The target is a heavy metal translocating P-type ATPase from Gloeothece, and the sequence used may be one domain of it. The binder, an antibody Fv, is modelled against a site made of helices and neighboring loops.

Target sequence: MEYDVVHQVPGRVRYRIPQLAHDPELVENLQFLLGREEYVTEVRIKPFASSLVVSYQTESLSAEKVQTQLENLFKIADLVFPKEVQKKP

Starting design: VH: EVQLVESGGGLVQPGGSLRLSCAASGFTVSDYWIHWVRQAPGKGLEWVARIKSDTGKIRYADSVKGRFTISADTSKNTAYLQMNSLRAEDTAVYYCARFNETDENPLTGFLYWGQGTLVTVSS VL: DIQMTQSPSSLSASVGDRVTITCRASQDLSVLSGYALAWYQQKPGKAPKLLIYWASTLQSGVPSRFSGSGSGTDFTLTISSLQPEDFATYYCQQYLLTSVTFGQGTKVEIK

Predicted starting complex, target first:
């Protein structure tokens, strides 16, 4: 998955991810995965603008470590499926 | 109970073809990534390919791209690995495997493995 | 691709010994407030058995003498008191990228 950091300040980062505009499953996976992260306080995705904004806590992890975790999460997003799909018999 | 059973291994000449099967029980094949992992005699584990058949997403290791094709048949609850243009270095036990994905922890390793099927590529 | 390097390639130990195996990844494996790393045990003629996932989470049914630790790129599997059934080959595995890679393996043999 290709991505760019568009804007970054302590506690908030905006990514451009072109795949968001064409892959609604990726949007669902990112919402699912990011919603489980304790350091994440808010997630905003605008798929057709290819935009992901993540707000996060700065108390337990440095901004560099948060960025590493977010970028690694982008690498695995297609390995994880929405909760409903995984529950099928 | 979740089970995976491989079949279709055997002796084949270089340049030949062979099709492996991974029959699944205890779960629906189309709901999960099914992986193939191989192990050459006396060597380590090498990932080969994976498929999520309900979405059609497929990935191959570079060593097998263009020669191997992974597929699935949901009516038979079975995944397949079609191996073409076989080489001596493809000689291995071939395992199929599945992650233990849960609602609480999607990043688990391969909990479920078959017993493996041996492919020998030799003149 | 992420290369996984295990150390040592083999070791000899006695029952009751503490055994430590290391694994180094070529990239940081941090994700989901953990690490995308698993450990497996394999005996001759058998499929690998999952021991540890998420670097330190013990798989259900695995004896508590097995533990995983480490962070970032450096990880360790520890067997606190080696038992006769623990003589096997051990593999680490990363599952961070779209392709999966394994370490080359560490053979634990009877001294």
């Amino acid at each position: 998955m290709e991505y760019d950091v568009v804007h970054q300040v302590p506690g908030r980062v905006r990514y451009r991810i072109p795949q968001l505009a064409h892959d609604p499953e990726l949007v669902e996976n990112l919402q699912f995965l990011l919603g489980r992260e304790e350091y994440v306080t808010e997630v905003r995705i605008k798929p057709f603008a290819s935009s992901l904004v993540v707000s996060y806590q700065t108390e337990s992890l440095s901004a560099e470590k948060v960025q590493t975790q977010l970028e690694n999460l982008f690498k695995i997003a297609d390995l994880v499926f929405p909760k409903e799909v995984q529950k099928k018999p | 109970e979740v089970q995976l059973v491989e079949s279709g291994g055997g002796l084949v000449q270089p340049g030949g073809s062979l099709r492996l099967s991974c029959a699944a029980s205890g779960f629906t094949v189309s709901d999960y990534w099914i992986h193939w992992v191989r192990q050459a005699p006396g060597k380590g584990l090498e990932w080969v390919a994976r498929i999520k058949s309900d979405t059609g997403k497929i990935r191959y290791a570079d060593s097998v791209k263009g020669r191997f094709t992974i597929s699935a048949d949901t009516s038979k609850n079975t995944a397949y690995l079609q191996m073409n243009s076989l080489r001596a270095e493809d000689t291995a036990v071939y395992y199929c495997a599945r992650f233990n994905e849960t609602d609480e922890n999607p990043l688990t390793g391969f909990l479920y493995w078959g017993q493996g099927t041996l492919v020998t590529v030799s003149s | 691709d992420i290369q996984m390097t295990q150390s040592p390639s083999s070791l000899s130990a006695s029952v009751g010994d503490r055994v430590t195996i290391t694994c180094r990844a070529s990239q940081d494996l941090s994700v989901l407030s953990g690490y995308a790393l698993a450990w497996y045990q394999q005996k001759p003629g058998k499929a690998p058995k999952l021991l540890i996932y998420w670097a330190s989470t013990l798989q259900s049914g695995v004896p508590s003498r097995f533990s995983g630790s480490g962070s970032g790129t450096d990880f360790t599997l520890t067997i606190s008191s080696l038992q006769p059934e623990d003589f096997a080959t051990y593999y680490c595995q990363q599952y961070l990228l779209t392709s999966v890679t394994f370490g080359q393996g560490t053979k634990v043999e009877i001294k």

The site includes target Leu33, Arg36 and Glu37, a helical stretch from Lys65 to Leu79, and loop residues Val80 and Phe81. Binder residues are labelled heavy or light and numbered sequentially along each chain. All structures, and all gains, losses and ties in binding, are computed rather than measured.

## Design 1

Computationally, the binder carrying leucine in place of light Ser30 and glycine in place of light Leu97 binds more favorably than the starting design. Like the serine, light Leu30 rests against target Gln69 and makes a backbone hydrogen bond to target Asn72, but it offers more nonpolar surface. Light Gly97 gives up contact with target Lys75. Both substitutions carry forward, their separate effects unknown.

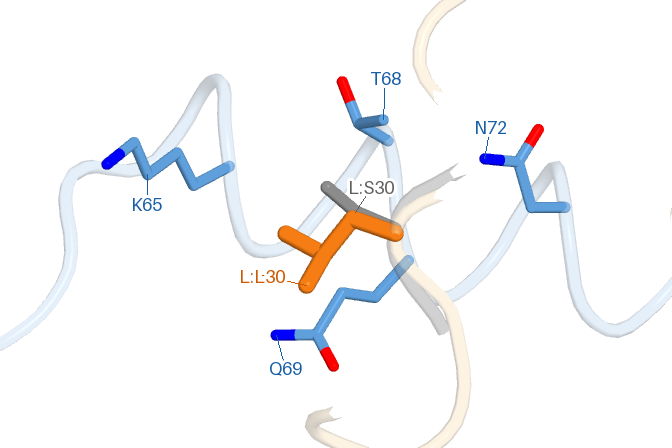
Leucine (orange) in place of light Ser30 (gray), with target Lys65, Thr68, Gln69 and Asn72 (blue). Here and below, any dashes link polar atoms that lie close in one sampled model; a bond that most other predictions lack is treated as absent in the text.

## Design 2

On this prediction, asparagine in place of heavy Thr102 would leave binding about the same. Neither polar side chain holds a steady contact with the target, and threonine stays.

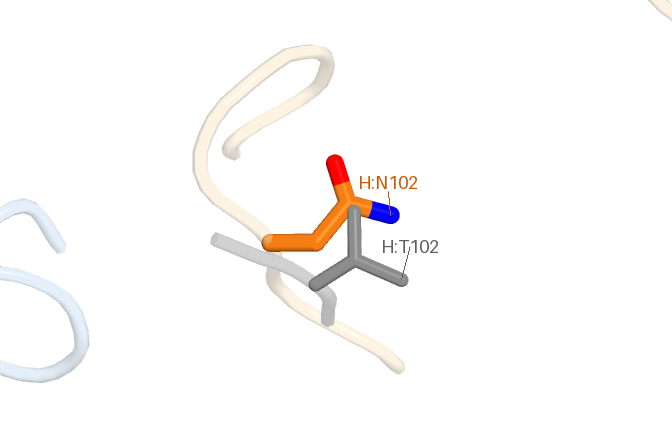
Asparagine in place of heavy Thr102, with no target residue close enough to draw.

## Design 3

With glutamate in place of heavy Asp31, tryptophan in place of heavy Arg50 and threonine in place of light Ser33, predicted affinity falls sharply. Beforehand, heavy Asp31 has no stable contact, heavy Arg50 lies against target Leu79, and light Ser33 hydrogen-bonds to target Glu37 and Gln69. The variant cannot be placed reliably, so the cause remains open.

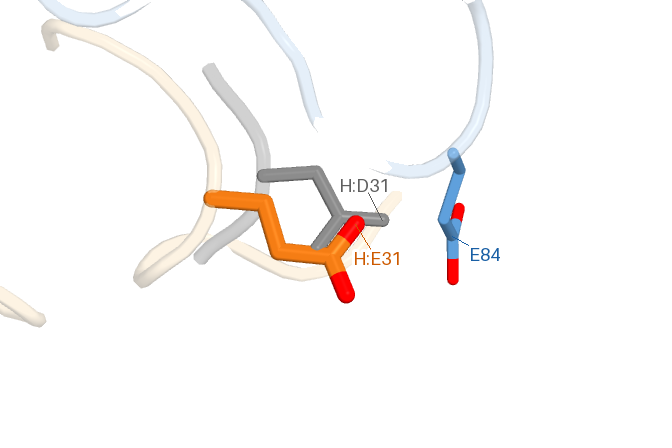
Glutamate in place of heavy Asp31, with target Glu84.

## Design 4

Modelled with asparagine in place of light Leu30, the binder compares unfavorably with the best design so far. Asparagine keeps the contacts with target Gln69 and Asn72 and adds a hydrogen bond to the former. That bond may not repay the cost of stripping water from an amide.

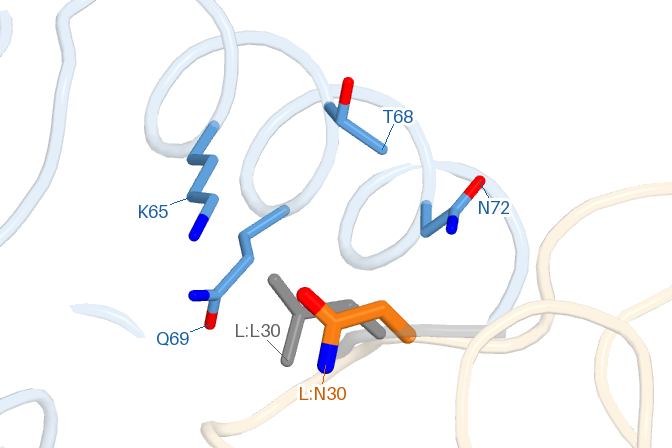
Asparagine in place of light Leu30, with target Gln69 and Asn72.

## Design 5

Methionine in place of light Leu30 is predicted to weaken binding. Its own contacts match leucine's, but light Leu32 loses its packing against target Glu37 and Leu73, and light Ser33 its backbone bond to target Gln69. Nonpolar character alone seems insufficient, and leucine's shape may help seat the loop.

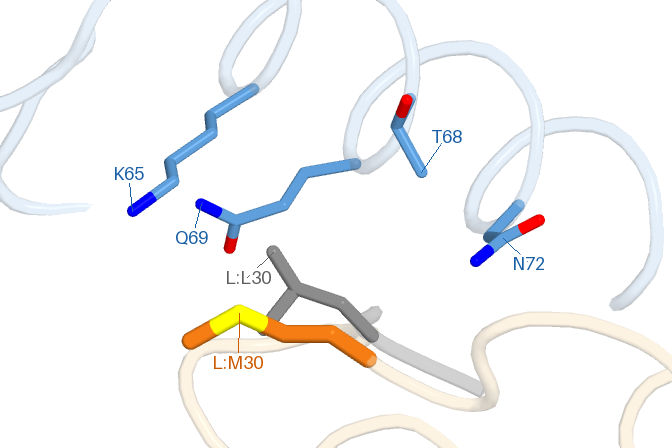
Methionine in place of light Leu30, with target Gln69 and Asn72.

## Design 6

With valine in place of heavy Trp33, phenylalanine in place of light Tyr95 and glycine in place of light Thr98, predicted affinity goes up. The tryptophan packs against target Asp78 and Leu79 and bonds to their backbone, whereas valine only grazes target Leu79 and Phe81. Both light positions have little or no contact before or after.

Salt bridges form from heavy Lys52 to target Glu25 and from light Asp28 to target Lys65, while one from heavy Arg59 to target Asp78 disappears. The interface may be settling differently, though no single substitution can be credited. All three carry forward.

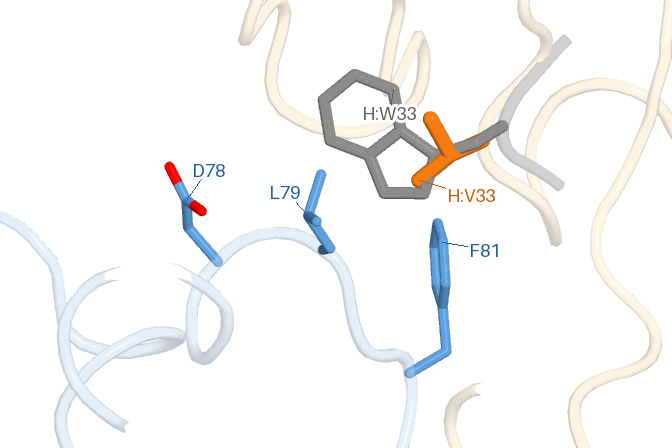
Valine in place of heavy Trp33, with target Asp78, Leu79 and Phe81.

## Design 7

Computationally, the binder carrying leucine in place of heavy Val33 and arginine in place of light Ser33 binds far less favorably than the best design so far. Leucine reaches target Leu79, but arginine trades serine's bonds to target Glu37 and Gln69 for one to the backbone of target Arg36. Despite its complementary charge, arginine forms no salt bridge with target Glu37, perhaps because it is too long.

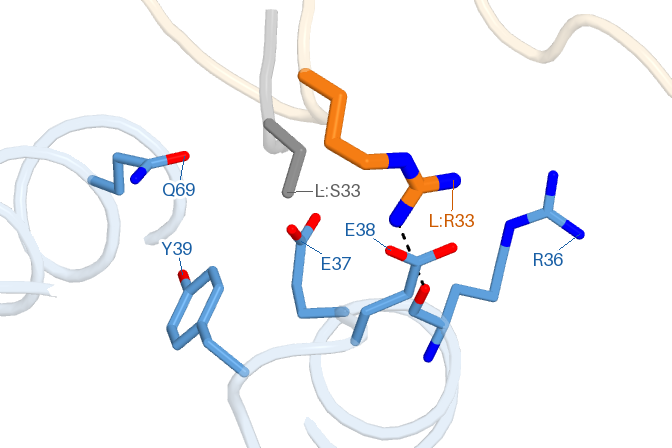
Arginine in place of light Ser33, with target Arg36, Glu37 and Gln69.

## Design 8

On this prediction, tyrosine in place of heavy Glu104 and alanine in place of light Val100 would make binding stronger. Glutamate only brushes target Arg36, while tyrosine packs against it, a pairing that often suits aromatic rings. Heavy Asp103 loses its backbone bond to that arginine. Light position 100 has no steady contact either way but could act indirectly. Both substitutions are kept.

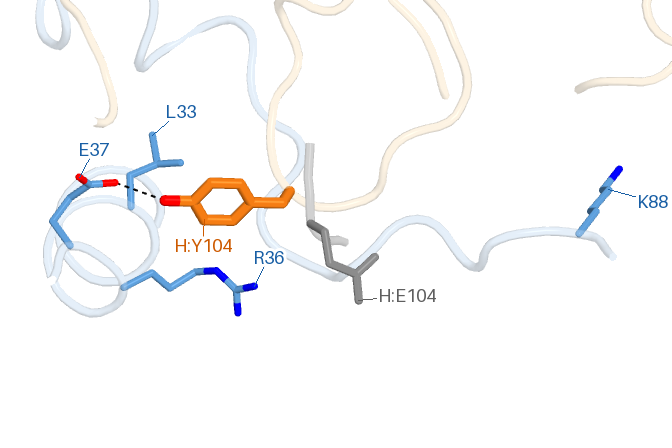
Tyrosine in place of heavy Glu104, with target Leu33, Arg36 and Glu37.

## Design 9

With isoleucine in place of light Leu30, leucine in place of light Ser33 and glutamine in place of light Leu96, predicted affinity drops steeply. The original leucines both contact target Asn72, and the serine bonds to target Glu37. Losing its hydroxyl may matter, but no dependable model of the new contacts emerges.

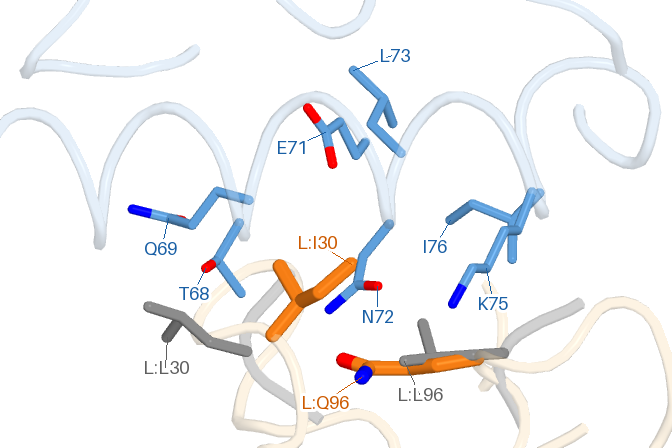
Isoleucine in place of light Leu30 and glutamine in place of light Leu96, laid onto the earlier pose, with target Gln69, Asn72 and Lys75.

## Design 10

The binder carrying alanine in place of light Ser33 is computed to bind less well than the best design so far. The backbone bond to target Gln69 survives, but the bond to target Glu37 goes with the hydroxyl. This lone substitution suggests that the hydroxyl–carboxylate pairing is useful.

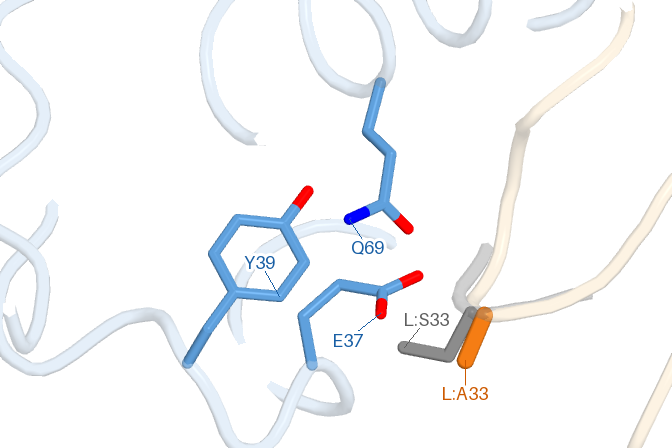
Alanine in place of light Ser33, with target Glu37, Tyr39 and Gln69.

## Design 11

Aspartate in place of light Leu29 is expected to make binding much weaker. Both residues merely skim target Asn72, so the contacts do not explain the loss. Leucine may support the loop from within, where a charge would be costly.

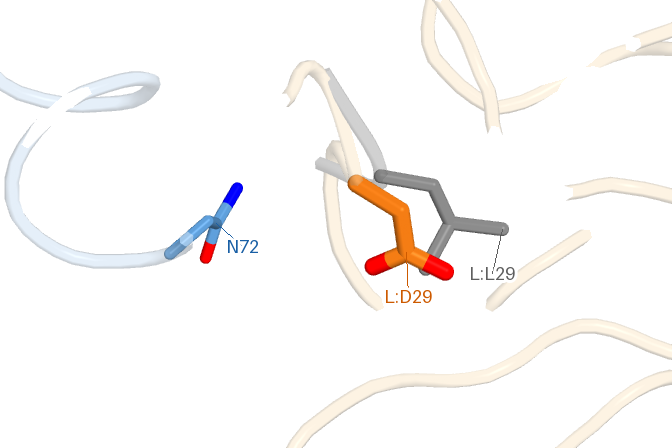
Aspartate in place of light Leu29, with target Asn72.

## Design 12

With glutamate in place of heavy Asp54 and tyrosine in place of light Leu30, predicted affinity goes far down. The aspartate sits near the like charge of target Glu25, while glutamate lies against target Phe81. Tyrosine keeps target Gln69 and Asn72 but loses the contact leucine now has with target Lys65. Neighboring light residues lose contacts with target Thr68, Gln69 and Leu73, so the ring may displace the loop, although the substitutions are not separated.

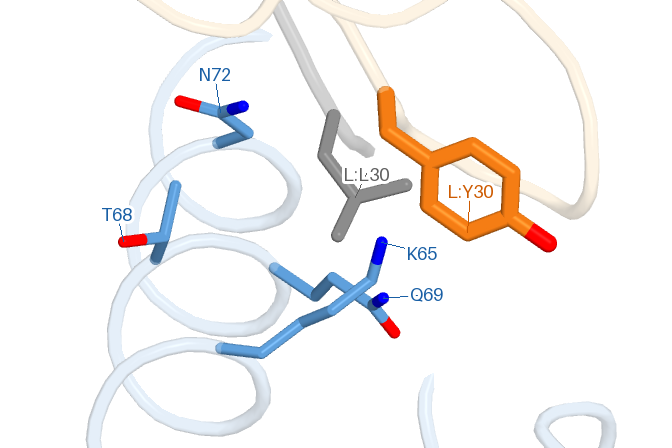
Tyrosine in place of light Leu30, with target Lys65, Gln69 and Asn72.

## Design 13

Computationally, the binder carrying isoleucine in place of light Leu32 and leucine in place of light Gly98 compares very unfavorably with the best design so far. Isoleucine retains target Leu33 but exchanges target Leu73 for Glu37, and light Ser33 loses its bond to target Gln69. Light position 98 loses a marginal contact with target Lys75. Either substitution could be responsible.

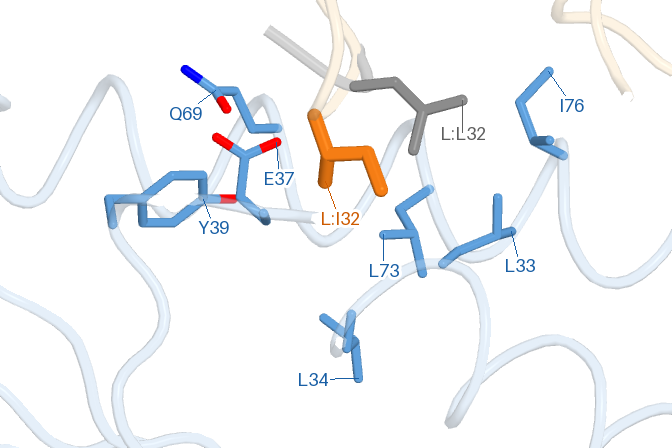
Isoleucine in place of light Leu32, with target Leu33, Glu37 and Leu73.

## Design 14

On this prediction, asparagine in place of heavy Asp103 and isoleucine in place of light Leu32 would weaken binding greatly. Heavy position 103 stays peripheral. Isoleucine leaves target Leu33 and Leu73 for target Glu37, which loses its hydrogen bond with light Ser33. Branching nearer the backbone may fit this nonpolar patch poorly, though isoleucine is never tested alone.

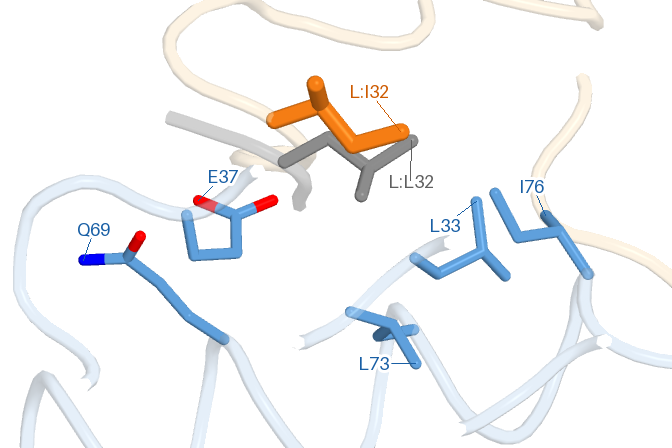
Isoleucine in place of light Leu32, with target Leu33, Glu37 and Leu73.

## Design 15

With phenylalanine in place of heavy Leu107 and histidine in place of light Val31, predicted affinity declines sharply. The leucine contacts target Ile76, and the valine target Asn72 and Leu73. Rings might crowd this helix face, but the variant's placement is too uncertain to tell.

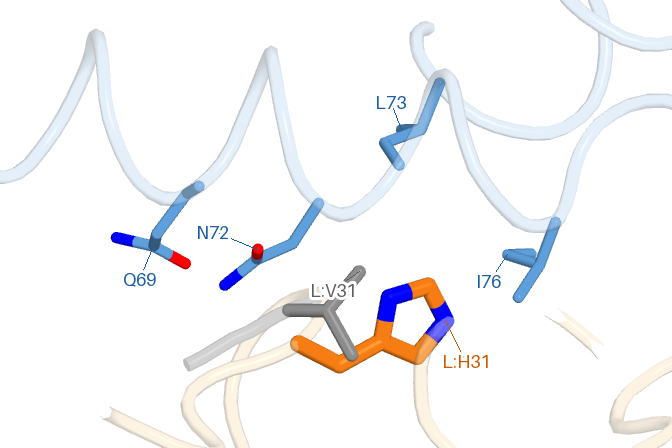
Histidine in place of light Val31, with target Asn72, Leu73 and Ile76.

## Design 16

Modelled with glycine in place of light Leu30, the binder fares worse than the best design so far. The backbone bond to target Asn72 persists, but packing against target Lys65 and Gln69 vanishes. Lost surface and added flexibility are both plausible costs.

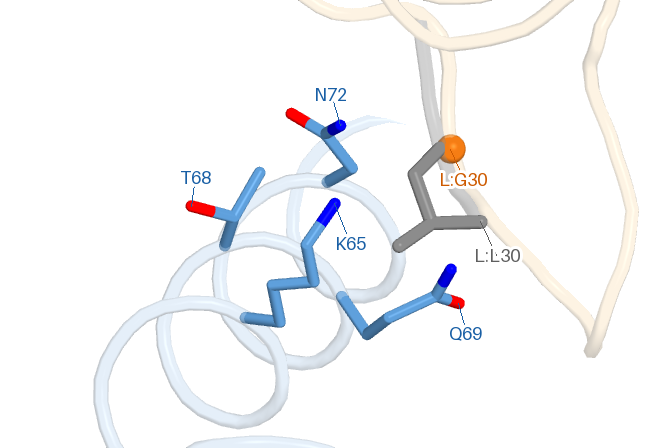
Glycine in place of light Leu30, with target Lys65, Gln69 and Asn72.

## Design 17

Glutamate in place of heavy Asn100 is predicted to strengthen binding, and it is kept. Neither residue steadily contacts the target. However, heavy Glu101 now meets target Val80 and bonds to the backbone of target Phe81, and heavy Asp103 regains its bond to target Arg36, while heavy Lys57 loses a salt bridge to target Glu25. The benefit probably comes from repositioning the loop.

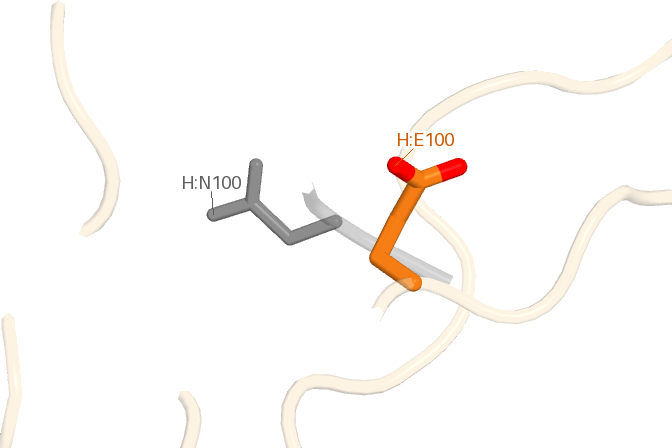
Glutamate in place of heavy Asn100, with no target residue close enough to draw.

## Resulting binder

Design 17 is the best overall, with a confidently modelled interface and far better predicted binding than the start. It carries heavy Val33, Glu100 and Tyr104 and light Leu30, Phe95, Gly97, Gly98 and Ala100.

Final sequence: VH: EVQLVESGGGLVQPGGSLRLSCAASGFTVSDYVIHWVRQAPGKGLEWVARIKSDTGKIRYADSVKGRFTISADTSKNTAYLQMNSLRAEDTAVYYCARFEETDYNPLTGFLYWGQGTLVTVSS VL: DIQMTQSPSSLSASVGDRVTITCRASQDLLVLSGYALAWYQQKPGKAPKLLIYWASTLQSGVPSRFSGSGSGTDFTLTISSLQPEDFATYYCQQFLGGSATFGQGTKVEIK

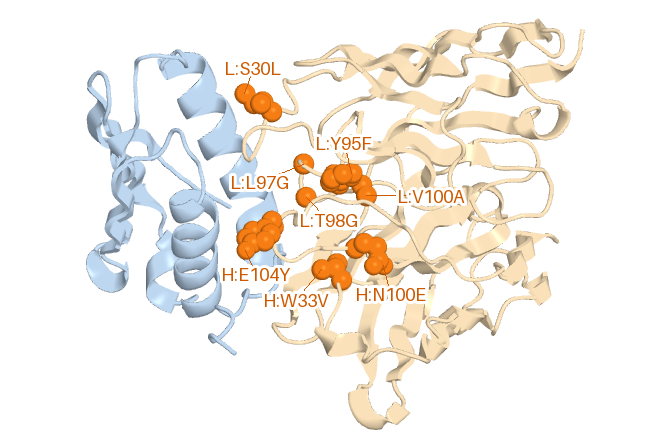
The final complex, with the target pale blue, the binder pale orange and substituted side chains as orange spheres.

The predictions favor a closely fitted first light-chain loop: Leu30 against target Gln69, Val31 against target Asn72 and Leu73, Leu32 against target Leu33 and Leu73, and the small hydroxyl of Ser33 at target Glu37. On the heavy side, they retain nonpolar Pro106 and Leu107 against target Val80 and Ile76, and positive Lys52 and Lys57 opposite target Glu25 and Asp23. They also favor glutamate at heavy 100 and, within combined changes, a small residue at heavy 33 and an aromatic one at heavy 104.

They disfavor aspartate at light 29, asparagine, methionine or glycine at light 30, and removal of the light Ser33 hydroxyl. On evidence from combined substitutions only, they also argue against isoleucine at light 32 and bulkier side chains at light 30, 31 and 33.